A nanobody against an acidic site on a HicB-family protein

The target is a predicted nuclease of the RNase H fold, HicB family, from Bacillales, and the sequence here may be one domain of it. The site is largely helical and mixes glutamates and aspartates with nonpolar residues. A binder has to cover the nonpolar surface without leaving the neighbouring carboxylates cut off from both water and polar partners.

Target sequence: MSTLEKKQLKEYLERPYNIILKAIHDEAGQYYAARVLEFDGCIATGETKEEAYAAVSEVLEGFIEDMLEDGDPIPEPIGDDQFSGNLRIRMPKSLHRNLSQAAKLEGVSLNQYLIHKLSK

Starting nanobody (VHH, 118 residues): QVQLVESGGGLVQPGGSLRLSCAASGFNVSNKAMIWVRQAPGKGPEWIAYIYKTLIQFRDDSTKGRFTISRDNAKNTLYLQMTSLKPEDTALYYCARFKNSKGSVDYRGPGTQVTVSS

A model of the two together, with the target as the first chain:
Amino acid sequence: MSTLEKKQLKEYLERPYNIILKAIHDEAGQYYAARVLEFDGCIATGETKEEAYAAVSEVLEGFIEDMLEDGDPIPEPIGDDQFSGNLRIRMPKSLHRNLSQAAKLEGVSLNQYLIHKLSK
Amino acid sequence: QVQLVESGGGLVQPGGSLRLSCAASGFNVSNKAMIWVRQAPGKGPEWIAYIYKTLIQFRDDSTKGRFTISRDNAKNTLYLQMTSLKPEDTALYYCARFKNSKGSVDYRGPGTQVTVSS
Repeated sequence: MSTLEKKQLKEYLERPYNIILKAIHDEAGQYYAARVLEFDGCIATGETKEEAYAAVSEVLEGFIEDMLEDGDPIPEPIGDDQFSGNLRIRMPKSLHRNLSQAAKLEGVSLNQYLIHKLSK
Repeated sequence: QVQLVESGGGLVQPGGSLRLSCAASGFNVSNKAMIWVRQAPGKGPEWIAYIYKTLIQFRDDSTKGRFTISRDNAKNTLYLQMTSLKPEDTALYYCARFKNSKGSVDYRGPGTQVTVSS
């Protein structure tokens, strides 16, 4: 990597990319998975949250290094200012009916009911 | 030009050990993600171990407990230390340079055969 690319790498690594941590229980036992939301496939695991975070941070560095070398566009961090708050969803007819019925029983709109359920 | 050449394979009895080497030229192994991959007869390729800077990852716990991935930056060489070898480990083993952003190999070696048999 060139001196300019090394400087760019440091600047990108300081950006507020979103890291998602999740506890996993499966046949391999109990561990943590981490991913960087803005970069498809930027995932790592660890036995602790700290290990998973450290691991995914190194994978992110590798993503950005590769993208800089290849001249690929590097994603911007996702923030609230990129979202309108409006969403359109398609679902099975039976689920739509069940949610509508549940909202009616609670005396709220379908939209209010969905927001309540998704916020938990 | 980028070149990867594996060595250290051979015939070994179950329970034995082997150390595979991957000599690299045309780039520094210390600066790139590197993986070991194996391919058994009649099966698809299976990644085993990955190294990038301080990060080491294994495909599953069974190889993690028996295999160690490392590198020697002065020799520009990647290693796979294998212990407690089983007949199921019989395969062509090759090293590869991995492009993190693409999730794929960009260069690989011709491989070295490991055969585990009584």

All structures and binding outcomes described here are computed rather than measured. Numbering runs sequentially along each chain and follows no antibody scheme. Each variant mutates the binder and is compared with the incumbent, the best design up to that point.

1. The p.Ser101Val mutation alters a CDR3 serine that rests against target Phe63 and Met67 and hydrogen-bonds through its backbone to target Asp66. With valine in place, predicted binding is weaker than for the incumbent. No reliable pose emerges, so the reason is an inference: this position may have little room for anything larger than serine.

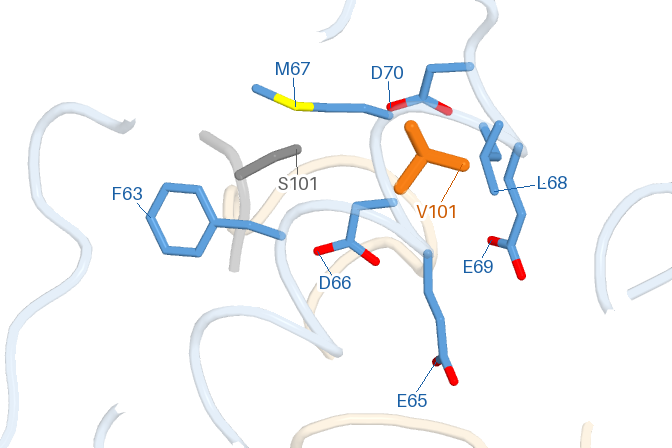
The p.Ser101Val variant laid onto the incumbent's pose, with the old side chain gray, the new one orange, and target residues including Phe63, Asp66 and Met67 blue. Only one of the repeated predictions is pictured each time, with dashes for its possible hydrogen bonds; the text goes by what most predictions agree on, which may be fewer bonds.

2. In CDR2, p.Leu55Lys replaces a leucine that contacts target Ala55 and makes a backbone hydrogen bond to target Glu58. Our model estimates that the mutation diminishes binding, and it cannot place the binder with confidence. Although the site is acidic overall, this spot probably suits a compact nonpolar group better than a long, charged one.

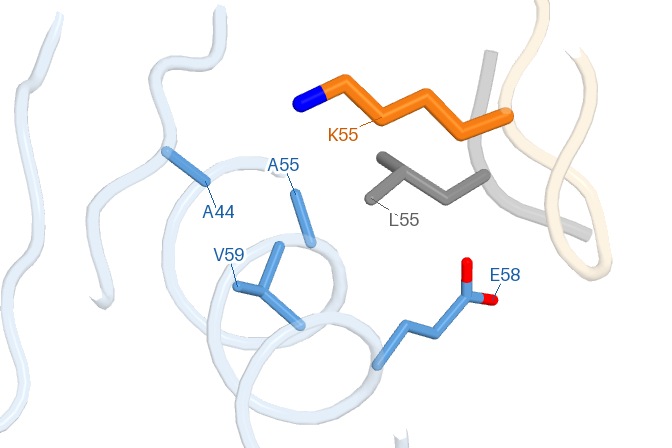
The p.Leu55Lys mutation beside target Ala44, Ala55, Glu58 and Val59.

3. The p.Lys99Arg mutation changes a CDR3 lysine that lies against target Asp66 and forms a salt bridge with target Asp70. Our model suggests that recognition is essentially unaffected, and lysine stays. Arginine keeps both contacts, hydrogen-bonds to the backbone of target Asp66, and adds salt bridges to target Asp66 and Glu69. The extra pairing may do little more than repay the cost of taking those charges out of water.

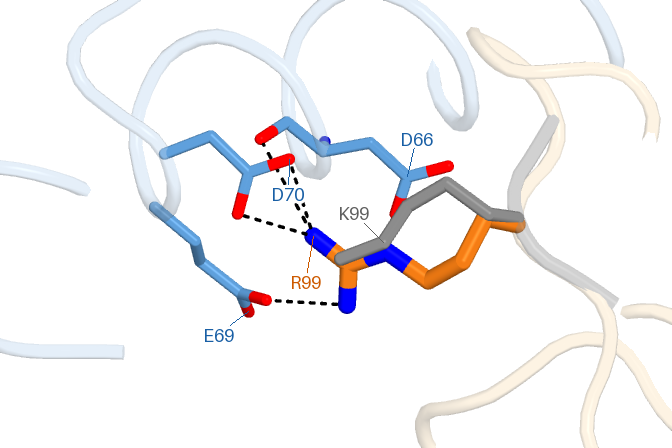
The p.Lys99Arg mutation with target Asp66, Glu69 and Asp70.

4. In p.Tyr52His, the residue replaced is a CDR2 tyrosine that covers target Glu58 and Gly62 and hydrogen-bonds to target Glu65. In the prediction, this variant looks like a worse binder than the incumbent. Its placement is uncertain. Glycine leaves a flat patch on a helix, which the smaller, more polar histidine ring may cover less well.

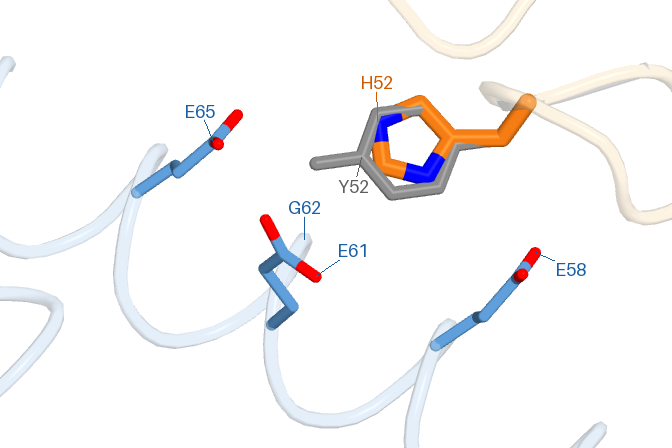
The p.Tyr52His variant laid onto the incumbent's pose, with target Glu58, Glu61, Gly62 and Glu65.

5. The p.Ser101Met mutation returns to the serine beside target Phe63, Asp66 and Met67. Benchmarked against the incumbent, the variant ranks lower for predicted binding and yields no dependable pose. Flexible methionine loses out as branched valine does, which suggests a need for small size, polarity or both.

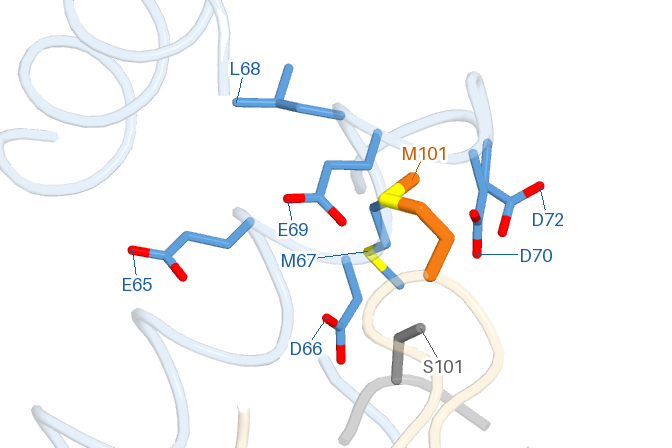
The p.Ser101Met variant laid onto the incumbent's pose, near target Asp66, Met67 and Asp70.

6. In CDR1, p.Asn31Ser shortens an asparagine that only grazes target Glu65. With serine in place, modelled binding is about the same as for the incumbent, and the mutation is not retained. Serine makes the same marginal contact, so this position probably contributes little.

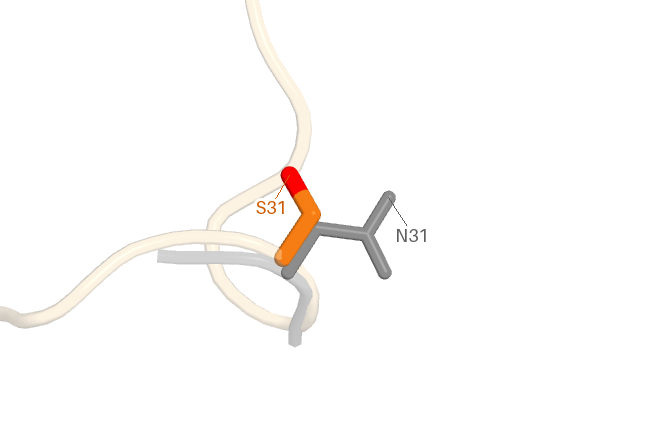
The p.Asn31Ser mutation, with no target residue near enough to be drawn.

7. The p.Lys102His mutation replaces the CDR3 lysine that pairs with Asp72 in a target loop. Our model estimates that this reduces binding, and the bound arrangement is left unresolved. Histidine is shorter and mostly uncharged at neutral pH, so loss of the salt bridge is the likely cause.

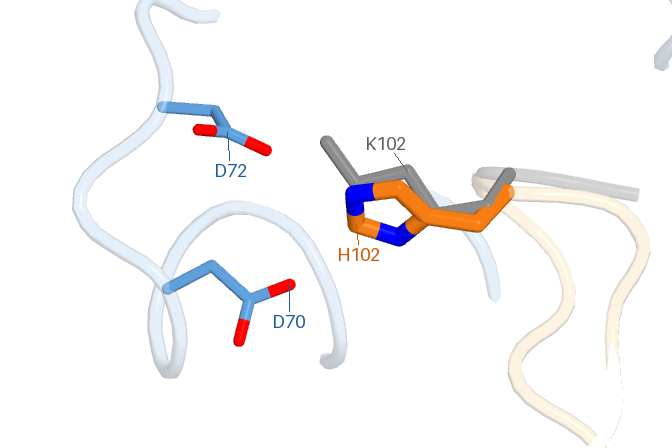
The p.Lys102His mutation with target Asp70 and Asp72.

8. The p.Thr54Arg mutation changes a CDR2 threonine that hydrogen-bonds to target Glu58 through both backbone and side chain. Our model suggests no real effect on recognition, so threonine stays. Arginine keeps the backbone bond and forms a salt bridge with the same glutamate, apparently an even trade.

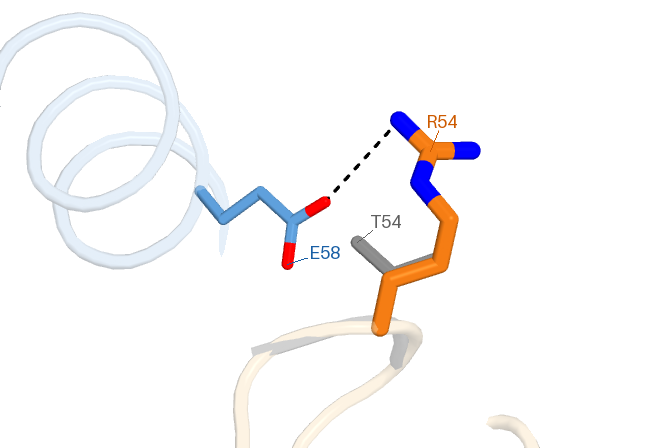
The p.Thr54Arg mutation beside target Glu58.

9. With p.Leu55Phe, an aromatic ring replaces the leucine next to target Ala55 and Glu58. As modelled, the variant looks like a poorer binder than the incumbent, and it has no trustworthy pose. Nonpolar character alone seems insufficient here, and the ring may be too bulky to sit against the helix.

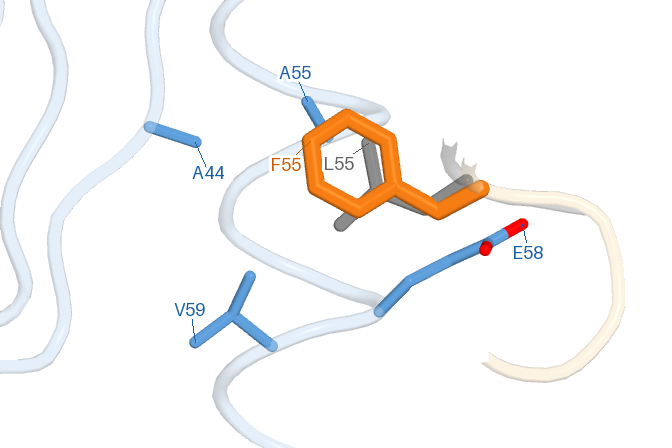
The p.Leu55Phe mutation with target Ala44, Ala55, Glu58 and Val59.

10. The p.Thr54Val mutation puts a methyl group in place of the hydroxyl that bonds to target Glu58. Against the incumbent, the variant ranks about equally for predicted binding and is not carried forward. Valine makes no persistent target contact, and target Glu58 also loses its packing with binder Tyr52 and its bond to the backbone of binder Leu55. These contacts appear to count for little in this background.

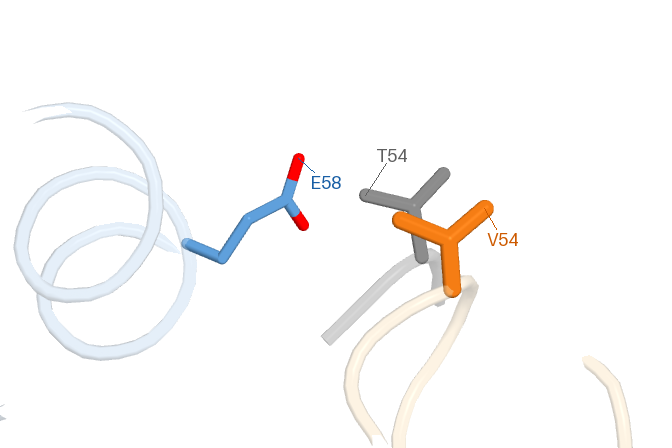
The p.Thr54Val mutation beside target Glu58.

11. The p.Leu55Val mutation removes one carbon from the residue that touches target Ala55 and bonds through its backbone to target Glu58. With valine in place, predicted binding is far stronger, and this variant becomes the incumbent. Valine nestles against target Ala55, Glu58 and Val59. Binder Thr54 gains packing with target Glu58, while binder Gln57 now reaches a target strand, contacting Ala44 and hydrogen-bonding to the backbone of Thr45. The shorter side chain probably lets CDR2 as a whole seat more closely.

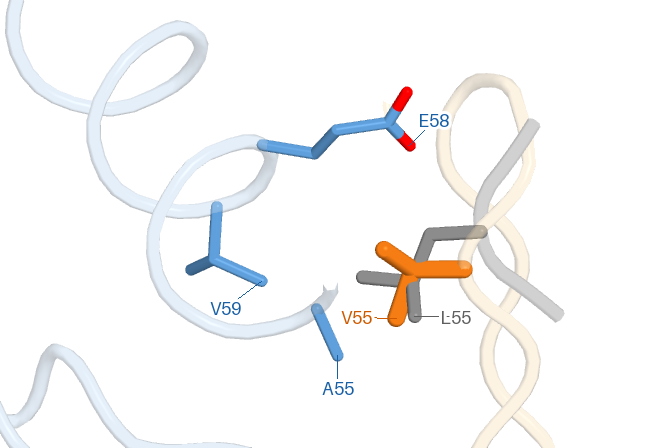
The p.Leu55Val mutation with target Ala55, Glu58 and Val59.

12. On the Val55 background, p.Gln57Gly removes the side chain that lies against target Ala44 and hydrogen-bonds to both backbone and side chain of target Thr45. Our model estimates that binding falls sharply, and it offers no convincing pose. Glutamine likely anchors CDR2 to the strand, though the flexibility of glycine could also unsettle the loop.

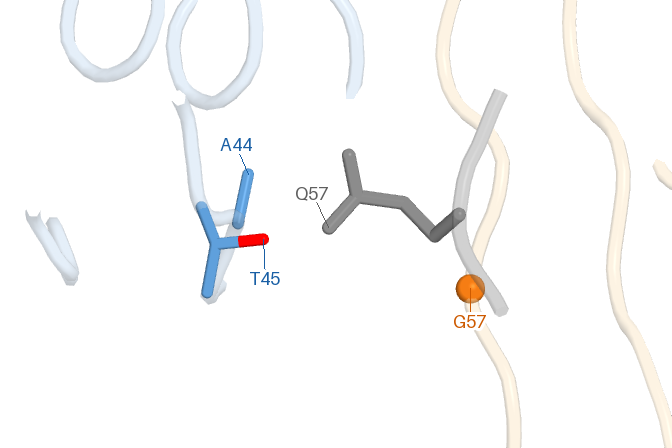
The p.Gln57Gly mutation with target Ala44 and Thr45.

13. The p.Tyr52Phe mutation takes the hydroxyl from a tyrosine that covers target Glu58 and Gly62 and now hydrogen-bonds to the Gly62 backbone as well as to target Glu65. Our model suggests that recognition is about unchanged, and tyrosine stays. Phenylalanine lacks those bonds but contacts target Glu58, Val59 and Gly62. Elsewhere, binder Lys53 and Asn100 lose packing with target Glu61 and Gly62 respectively, and binder Asp61 approaches the like-charged target Asp26. The ring seems to matter more than its hydroxyl.

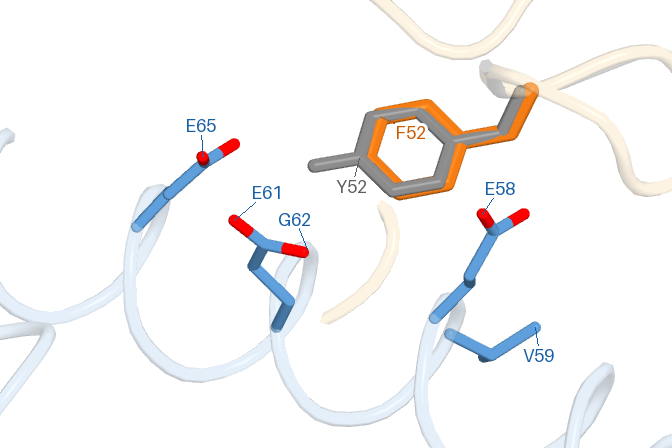
The p.Tyr52Phe mutation with target Glu58, Val59, Gly62 and Glu65.

14. With p.Tyr52Ile, a branched aliphatic chain replaces the same tyrosine at target Glu58, Gly62 and Glu65. In the prediction, this looks like a much worse binder than the incumbent. The pose shifts, and isoleucine meets target Val59, Gly62 and Phe63. Binder Lys32 and Lys99 gain salt bridges to target Asp66 and Asp72 respectively, but binder Lys53 loses its bridge to target Glu61, and binder Gln57 loses a hydrogen bond to target Thr45. A flat ring may be what holds the binder in register along the helix.

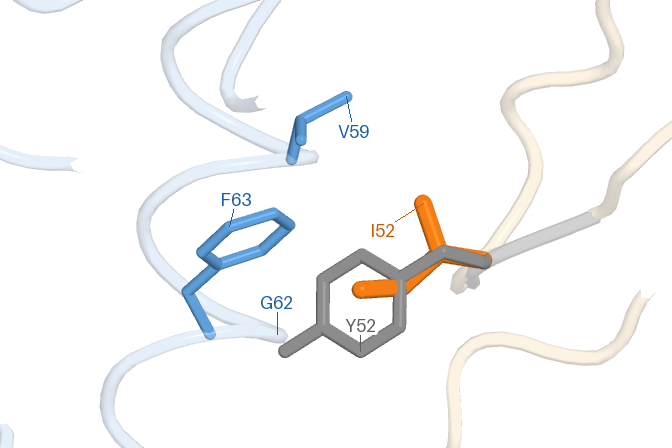
The p.Tyr52Ile mutation, with the old binder laid onto the new pose beside target Val59, Gly62 and Phe63.

15. In CDR3, p.Asn100Tyr enlarges a residue that contacts target Gly62 and Phe63 and makes a backbone hydrogen bond to target Asp66. Benchmarked against the incumbent, the variant ranks far lower for predicted binding. Tyrosine keeps these contacts and adds target Val59, while binder Gln57 and Ser101 lose packing with target Ala44 and Phe63 respectively. The contacts alone do not explain so large a drop. One possibility is that the hydroxyl is poorly accommodated in these nonpolar surroundings.

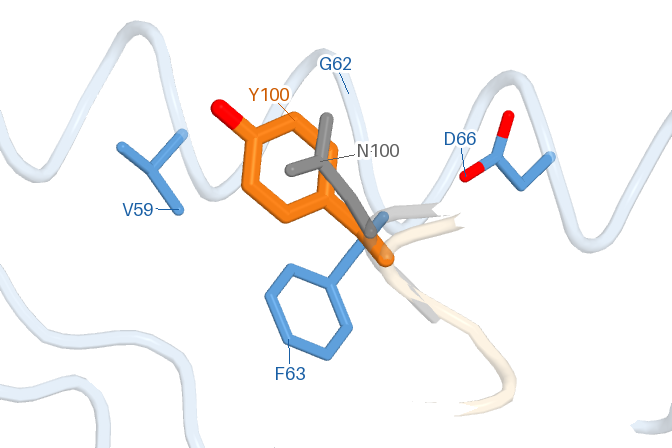
The p.Asn100Tyr mutation with target Val59, Gly62, Phe63 and Asp66.

16. The p.Tyr52Leu mutation substitutes leucine for the tyrosine that spans target Glu58, Gly62 and Glu65. With it in place, computed binding is weaker than for the incumbent. Leucine only brushes target Glu58, Val59 and Gly62. Binder Gln57 trades its bonds to target Thr45 for one to the backbone of target Ile43, and binder Asn100 loses its packing with target Gly62. An aliphatic chain again appears unable to stand in for the broad ring.

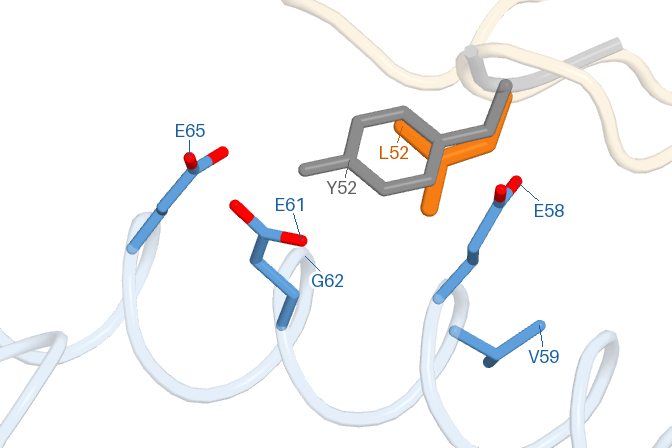
The p.Tyr52Leu mutation with target Glu58, Val59, Gly62 and Glu65.

17. The p.Asn100Phe mutation replaces the asparagine at target Gly62, Phe63 and Asp66. Our model estimates that it boosts binding, and the variant becomes the incumbent. Phenylalanine covers target Val59, Gly62 and Phe63 and keeps the backbone bond to target Asp66, although binder Val55 and Ser101 give up packing with target Val59 and Phe63 respectively. Burial of nonpolar surface probably supplies the gain. Tyrosine touches the same residues, which points to its hydroxyl as the liability.

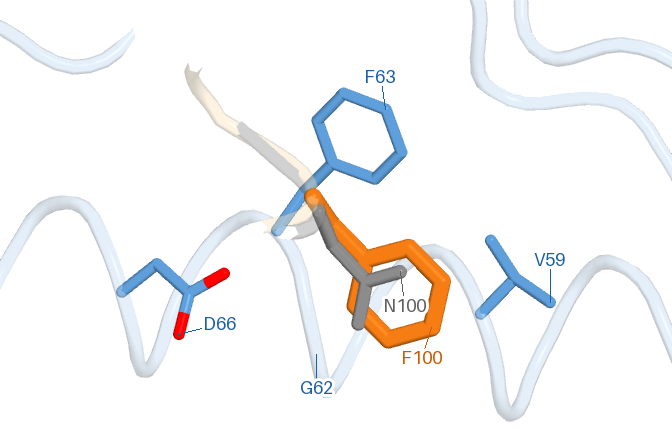
The p.Asn100Phe mutation with target Val59, Gly62, Phe63 and Asp66.

The best design overall is p.Leu55Val + p.Asn100Phe. It ranks far above the start for predicted binding, and its interface is modelled with confidence.

Final sequence: QVQLVESGGGLVQPGGSLRLSCAASGFNVSNKAMIWVRQAPGKGPEWIAYIYKTVIQFRDDSTKGRFTISRDNAKNTLYLQMTSLKPEDTALYYCARFKFSKGSVDYRGPGTQVTVSS

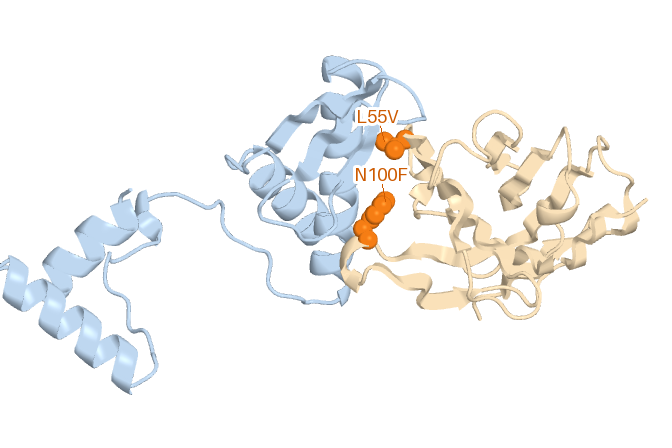
The whole final complex, with the target pale blue, the binder pale orange, and the side chains of p.Leu55Val + p.Asn100Phe as orange spheres.

The predictions favor a closely fitted nonpolar core over target Ala55, Val59, Gly62 and Phe63. On the binder, that means compact valine at position 55, tyrosine or phenylalanine at 52, phenylalanine at 100 and a small serine at 101, with Gln57 reaching the strand at target Ala44 and Thr45. Around this core, binder lysines 32, 53, 99 and 102 meet the target's carboxylates, although the first two are untested by mutation. Binder positions 31 and 54 tolerate the changes tried, and extra salt bridges from arginine at 54 or 99 bring no predicted gain.

The predictions disfavor lysine or phenylalanine at binder position 55, histidine or aliphatic chains at 52, glycine at 57, tyrosine at 100, larger nonpolar residues at 101 and histidine at 102. With the acidic residues already paired, the modelled gains come from matching side-chain size and shape to the nonpolar surface between them.